# A minibinder against a bacterial glycerophosphodiester phosphodiesterase

The binder covered a surface made largely of loops, with charged, aromatic and aliphatic side chains, on a bacterial glycerophosphodiester phosphodiesterase. The starting design had 91 residues, forming a long acidic N-terminal loop and two helices. All structures and binding effects described here were computed, and none was measured.

Target: MLHRIVLFLLPMAIAMTPTTAATLDAAPDADAAPIVIAHRGASGYLPEHTLEAKAMAHAMGADFLEQDVVLTRDAQAIVLHDLYLEDITDVARRFPDRARADGRWYAIDFSLAEIRSLRLHERLDLATGQPVFPGRFPPEADLFRIYTLEEELSLIRGLNRSTGRNAGIYVELKHPAWHIAEGLDPVPILMRELDRAGYRGPEDRVYIQCFEPDTLKRLREEIGTRIPLIQLIGEKDWSPEDLPVDFERMRTPEGLAAVAAYARGIGPWIGQIHEGLDETGAHRTTRLVADAHAAGLLVHPYTFRRDALPEGLGDFEALLRFFLVDQGVDGIFTDHPDVAVHLRSRFIGSEQAE

Starting binder: RPIPYDDDDHDDGHGTKRGRIIRFVELVVFQMRLAMEQIKELLEEADDDDDDDDDEDDEEDVREKIIQILNRLKRRVAAMIKEIMKKLEEE

Predicted complex (target, then binder):
């Protein structure tokens, strides 16, 4: 009641947009440089989305630690990249008869108790049985488990307290429309978990990311969250046939203006910015970063990997320099946060904040 | 229900007819590898049980378990074929 006039002016006025945008870009002096987001934790070194990978990324100085969220049958939010379990767990051996007709084991078909019985390993290529990334953590180790979002948030907040650091979180809702069609709505479950852990707005160092624009619009317009939203941008064939998203149109100036109405930024694939080399050996560069910035959007591309370099960017330093310096992106998702933090400090942070 | 795409492996075309067929073949190969590993494990366990008095019963038990593994593989692959053919006919 004391600030009734301020409340009316803020929702109606430019103040809502500049305040939200300024908080993401103008976070305290520690965020003067582009952010390093630990993609599934320190996944270049430890199996993805393990508590161990998150603790390592936290110690490496990542600004944000990423979560991918799916639901169990009993509506528990777990941290898992895929809807299915067999690429990274022993589910096919543990529960051989629980696959669906498509030959896959879906997390939503298992209770949390059943999920906890699984052993997690480094991601394997199912056709070959070999690691997708041969130089990463040995797949034979039997040390890791799937954890809940609640457990991971407790770890991260506990580490912030014990170390005096302030690592943020960067949560993806995986296929929320699919979950709803399966009978479980992940949105209210996520929002309750975030609120309980103290993540309520841009001041709390939190992002929500999603490939589904309708889910992000629901979060902004219906639920009214203050948490900054990131529109992930995929390729033409990445959306489900029964819920198509026109990602090519989304990358146009008109599409980006539409995204800016509900999101703080975009998360594009690096190949949507760097398309390889031309006939002369020069970089083929799109206008996506410039066009997104013109629409007032942050740009956080994915995924920067030392062990999977795109054509024309022959080492990790060249890759990071092209995106952080030449393109001026606002952050990066990387499997190798230690090297990324070090290189960012050399490129950008050494001018002012170092 | 559509097969969800994998945003880390997006250049393999999982959202197209071609990508779905390639993914189907990969999953069938996985089912075969799983059955092979289960059979190998079963045979190694039978070899480690060095009791000559029960050899004939042990061989019959192992054979019956192998048949169960192969029948599961057959049912799984048949269901997977039916599912992918249904998806291709819808397009």

Each step made several changes to the parent, the best design up to that point, so no outcome could be assigned to one change alone.

## Step 1

Glycine 15 was changed to leucine, leucine 27 to alanine and arginine 72 to glutamate. In the parent, Gly15 grazed target Asp237, Leu27 lay against target Arg104, and Arg72 contacted target Pro96 and formed a salt bridge with Asp97.

The variant ranked lower and was dropped. Binder Ala27 lost the Arg104 contact, and Glu72 placed a negative charge beside target Asp97, probably turning attraction into repulsion.

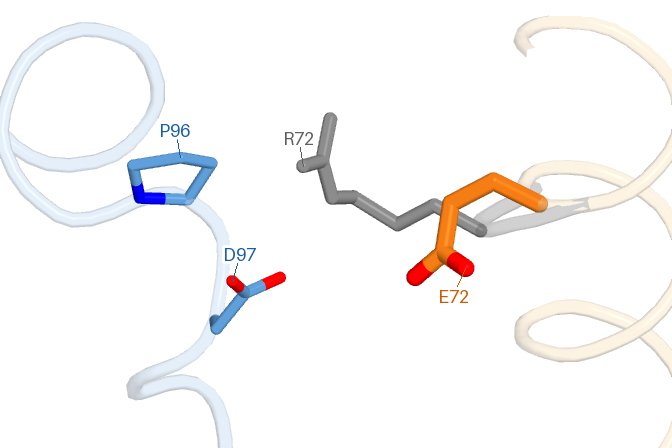
Arginine 72 to glutamate beside target Pro96 and Asp97, with the old side chain gray, the new one orange and target residues blue. Only one of the repeated predictions is pictured each time, with dashes for its possible hydrogen bonds; some don't hold up in repeat predictions, and the text doesn't count them.

## Step 2

The changes were leucine 34 to glutamate, arginine 72 to lysine and glutamate 91 to aspartate. Leu34 had rested on target Ala92, Arg72 had paired with target Asp97, and Glu91 had no stable contact.

This was a poorer predicted binder. Binder Glu34 reached target Ala92 and Arg93 without a salt bridge, Lys72 kept its ion pair but left target Pro96, and Asp91 approached target Glu241. Lost nonpolar contact and charge repulsion may both have contributed.

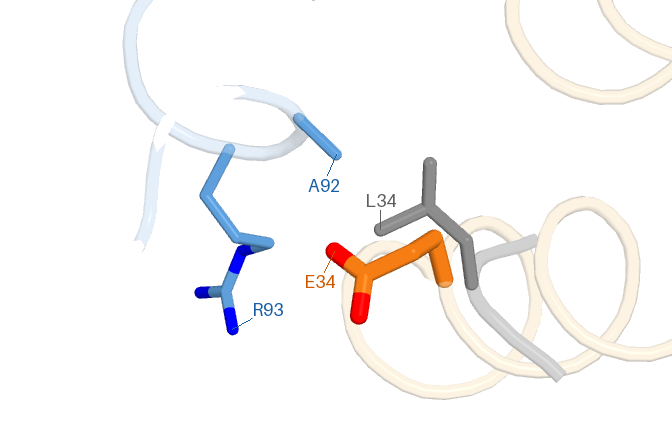
Leucine 34 to glutamate, with target Ala92 and Arg93.

## Step 3

Arginine 1 was changed to phenylalanine, aspartate 6 to asparagine and arginine 20 to glutamine. Arg1 had no lasting contact, Asp6 sat near the like-charged target Asp82, and Arg20 brushed target Glu241.

The ranking was essentially unchanged, and the parent was kept. None of the new residues engaged the target steadily, suggesting that these positions contributed little in this parent.

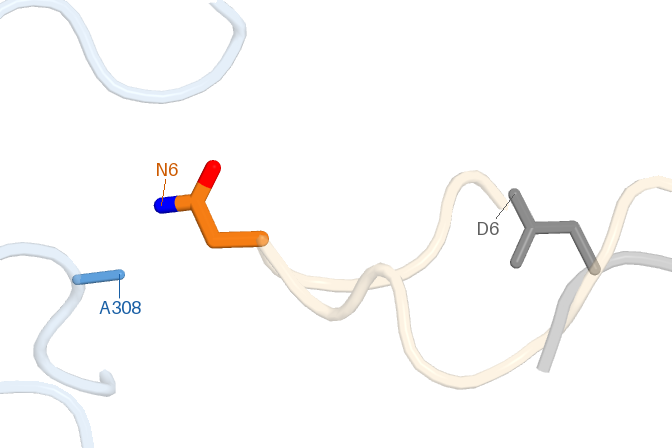
Aspartate 6 to asparagine near target Ala308, with the old binder overlaid on the new pose.

## Step 4

This step changed arginine 1 to tyrosine, glycine 15 to proline and arginine 72 to aspartate. Of the old residues, Arg1 was free, Gly15 skimmed target Asp237, and Arg72 paired with target Asp97.

The design ranked below the parent. Binder Tyr1 and Pro15 found no stable partners, while Asp72 probably repelled target Asp97. The binder shifted, and its Asp8 lost a salt bridge to target Arg305.

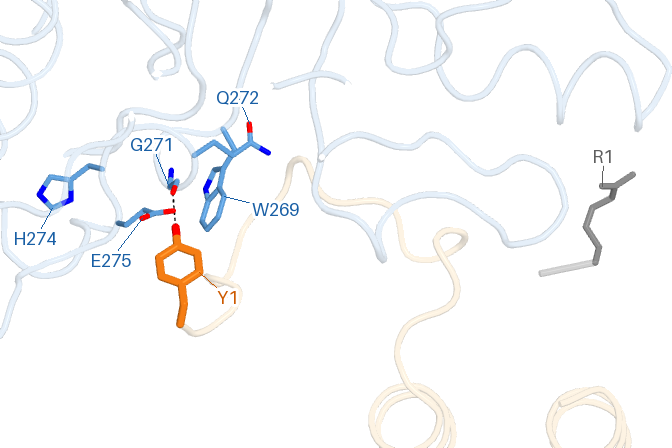
Arginine 1 to tyrosine near target Trp269, Gln272 and His274, with the old binder overlaid on the new pose.

## Step 5

Arginine 1 was changed to methionine, aspartate 11 to arginine and threonine 16 to proline. Only Thr16 had a contact to speak of, a slight one with target Asp237.

The variant ranked level with the parent, which was retained. Binder Met1, Arg11 and Pro16 settled against target Trp178, Trp238 and Asp237, respectively. These added contacts did not explain the flat result.

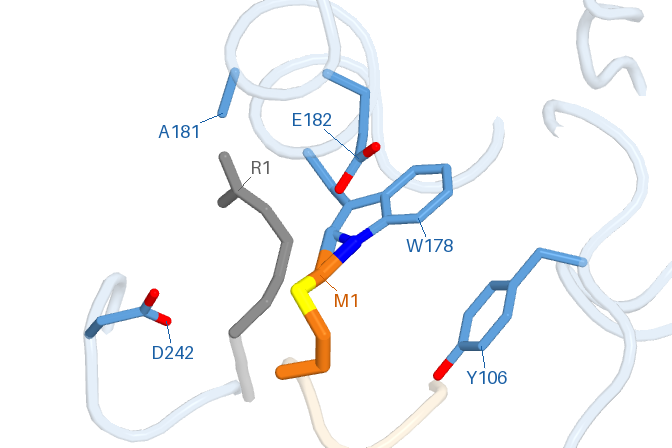
Arginine 1 to methionine, with target Tyr106, Trp178 and Glu182.

## Step 6

The changes were aspartate 8 to glutamate, aspartate 11 to methionine and arginine 33 to methionine. Asp8 had formed salt bridges with target Arg40 and Arg305, Asp11 had been unengaged, and Arg33 had hydrogen-bonded to the backbone of target Leu126.

A poorer predicted binder resulted. Binder Glu8 kept the bridges and added hydrogen bonds to target His39 and Thr303, and Met11 met target Trp238. Binder Met33 touched target Thr128 but could not replace the arginine's hydrogen bond, a loss that may have outweighed those gains.

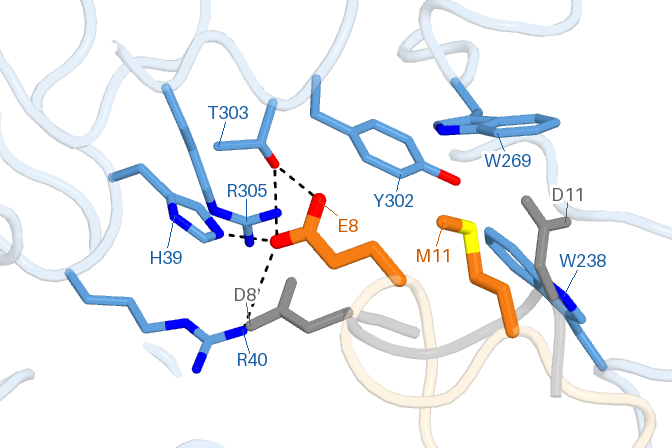
Aspartate 8 to glutamate and aspartate 11 to methionine, with target His39, Arg40, Trp238 and Arg305.

## Step 7

Aspartate 8 was changed to histidine, glutamate 26 to glutamine and arginine 33 to glutamine. The old residues had engaged target Arg40 and Arg305, Ala127, and the Leu126 backbone, respectively.

The design ranked far lower. Binder Gln26 stayed on target Ala127, and Gln33 bonded to that residue's backbone. Binder His8 hydrogen-bonded to target Arg40, His81 and Arg123 but formed no salt bridges, suggesting that this arginine-lined site preferred an acid.

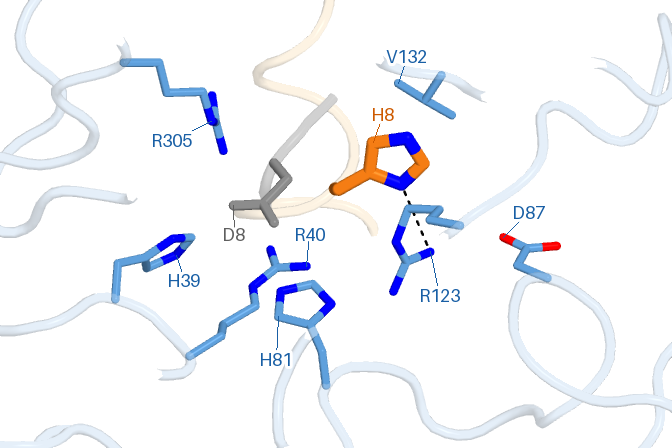
Aspartate 8 to histidine, with target Arg40, His81, Arg123 and Arg305.

## Step 8

This step changed glutamate 26 to aspartate, leucine 34 to isoleucine and arginine 76 to isoleucine. Glu26 had rested on target Ala127 and Leu34 on target Ala92, while Arg76 had hydrogen-bonded to the target's Pro96 backbone and lain against Ala99.

The variant was a much poorer predicted binder. Binder Asp26 and Ile34 kept their partners, but Ile76 only grazed target Ala101 and Gly103. A short nonpolar side chain probably suited this exposed backbone poorly.

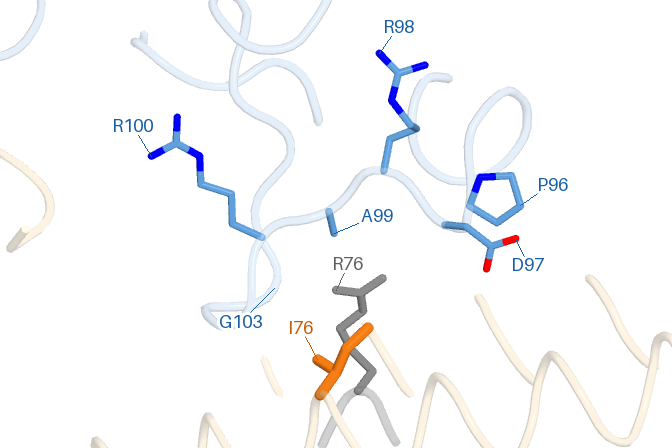
Arginine 76 to isoleucine, with target Pro96, Ala99 and Gly103.

## Step 9

Proline 4 was changed to serine, arginine 76 to glutamine and glutamate 83 to histidine. Pro4 had contacted target Leu83 and His175, Arg76 target Pro96 and Ala99, and Glu83 target Ala101 and Asp102.

The design ranked higher and became the parent. Binder Ser4 had no steady contact, Gln76 hydrogen-bonded to the backbone of target Arg100, and His83 stayed on target Ala101 and Asp102. In the shifted pose, binder Ala79 met target Ala101 and binder Arg75 paired with target Asp97. Keeping a hydrogen-bond donor at position 76 and removing an acid beside Asp102 may both have helped.

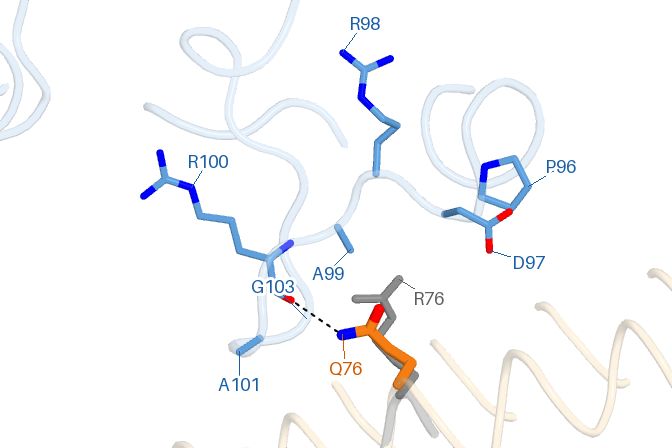
Arginine 76 to glutamine, with target Pro96, Ala99 and Arg100.

## Step 10

The changes were aspartate 12 to leucine, glutamate 41 to glutamine and arginine 72 to tyrosine. Asp12 had brushed target His175, Trp238 and Ser239, while Glu41 and Arg72 had formed salt bridges with target Arg93 and Asp97, respectively.

This variant fell far below the parent in rank. Binder Leu12 nestled against target Leu83, His175, Trp178 and Pro240, and Tyr72 bonded to the target's Pro96 backbone. However, both salt bridges vanished, as did those of binder Glu37 and Arg75, which probably dominated the result.

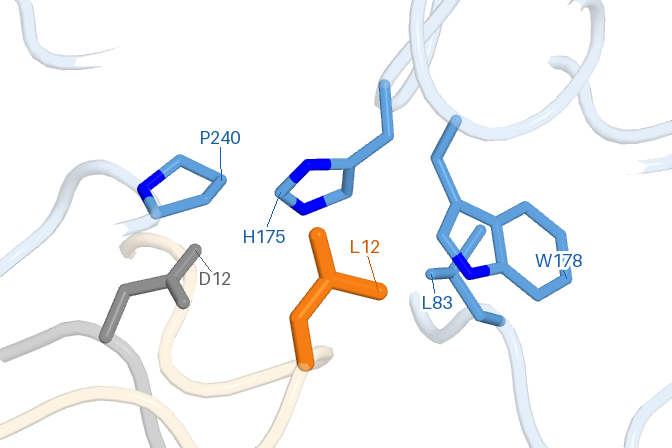
Aspartate 12 to leucine among target Leu83, His175, Trp178 and Pro240, with the old binder overlaid on the new pose.

## Step 11

Glutamate 41 was changed to threonine, methionine 80 to phenylalanine and glutamate 91 to glutamine. Glu41 had paired with target Arg93, and Glu91 had sat near target Glu241. Met80 had covered target Asp102 and Gly103, with a main-chain hydrogen bond to Ala101.

The result was a far poorer predicted binder. Binder Thr41 and Gln91 made no stable contacts, and Phe80 stayed on the same loop without the hydrogen bond. The binder shifted, and its Gln76 and Ala79 lost their former partners. The missing Arg93 bridge and the bulkier ring were both plausible causes.

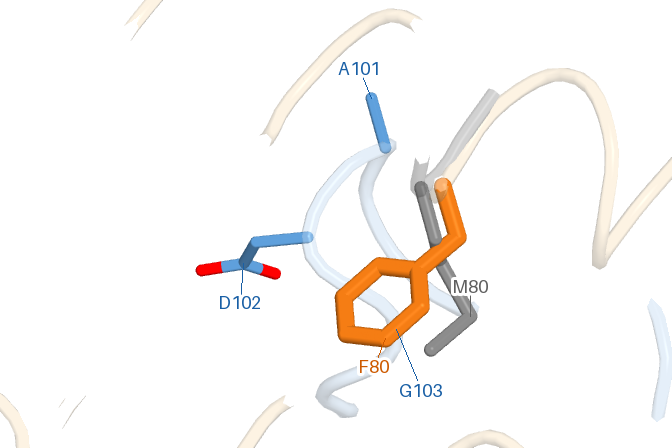
Methionine 80 to phenylalanine, with target Ala101, Asp102 and Gly103.

## Step 12

This step changed aspartate 12 to phenylalanine, valine 29 to threonine and glutamine 31 to histidine. Asp12 had skimmed target His175, Trp238 and Ser239, Val29 had rested on target Ala127, and Gln31 had grazed target Gly103 and Trp105.

The variant was a better predicted binder and replaced the parent. Binder Phe12 lay against target Leu83, His175 and Trp178, and Thr29 stayed on target Ala127. Binder His31 contacted target Trp105 and hydrogen-bonded to the Gly103 backbone. Both rings probably filled underused surface. Leucine had reached the same patch as Phe12 in step 10, but alongside lost salt bridges.

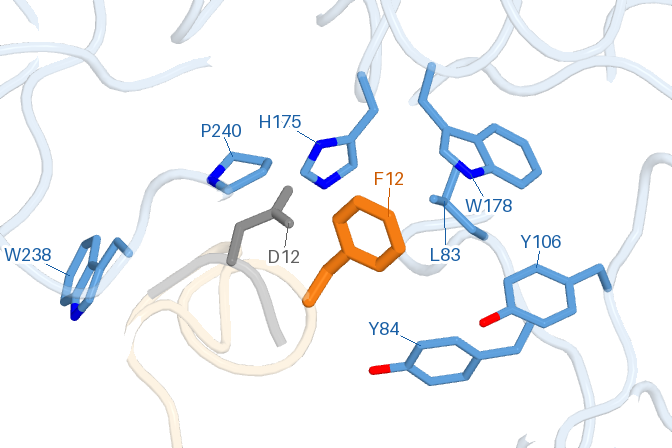
Aspartate 12 to phenylalanine, with target Leu83, His175 and Trp178.

## Step 13

Tyrosine 5 was changed to tryptophan, glutamate 37 to leucine and arginine 72 to lysine. Tyr5 had touched target Val132, Glu37 had paired with target Arg93, and Arg72 had engaged target Pro96 and Asp97.

The design ranked lower and was set aside. Binder Trp5 had no stable contact, Leu37 lost the salt bridge, and Lys72 again kept target Asp97 but not Pro96. Each loss may have contributed.

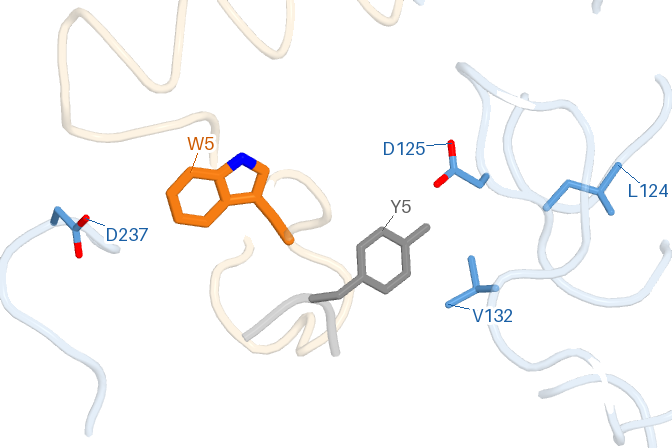
Tyrosine 5 to tryptophan, with target Leu124, Asp125 and Val132.

## Step 14

The changes were glycine 13 to proline, glutamate 26 to alanine and phenylalanine 30 to tyrosine. Gly13 had brushed target Asp237 through Pro240, Glu26 had rested on target Ala127, and Phe30 had sat among target Glu86, Ala92, Trp105 and Leu126.

The variant ranked about the same, so the parent stood. Binder Tyr30 kept the same neighbors, and Ala26 made only slight contact. Binder Pro13 met target Pro240, but Phe12 left target Leu83 and Trp178, so gains and losses may have cancelled.

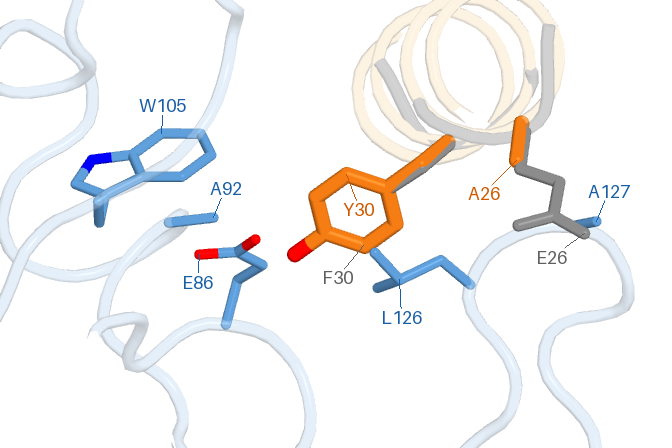
Phenylalanine 30 to tyrosine and glutamate 26 to alanine, with target Glu86, Ala92, Trp105, Leu126 and Ala127.

## Final design and target preferences

The best design came from step 12 and also carried the changes of step 9. It ranked far above the start, with a confidently predicted interface.

Final binder: RPISYDDDDHDFGHGTKRGRIIRFVELVTFHMRLAMEQIKELLEEADDDDDDDDDEDDEEDVREKIIQILNRLKRQVAAMIKHIMKKLEEE

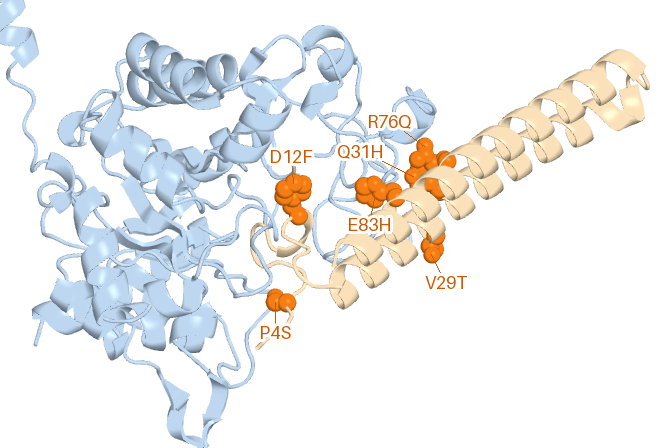
The final complex, with the target pale blue, the binder pale orange and side chains that differ from the start as orange spheres.

In the binder's N-terminal loop, the predictions favored an acid at position 8 facing target Arg40, and phenylalanine at 12 against target Leu83, His175 and Trp178.

On the first helix, they favored an aromatic at 30 and histidine at 31 near target Trp105, arginine at 33 for the target's Leu126 backbone, leucine at 34 on target Ala92, and glutamates at 37 and 41 for target Arg93. On the second, they favored arginine at 72 for target Pro96 and Asp97, with Gln76, Met80 and His83 along the target loop from Arg100 to Gly103.

The predictions argued against acids at binder position 72, neutral residues at 8, 37 or 41, isoleucine at 76 and phenylalanine at 80, although none was tested alone. Extra loop contacts did not compensate when the helices lost salt bridges or hydrogen bonds.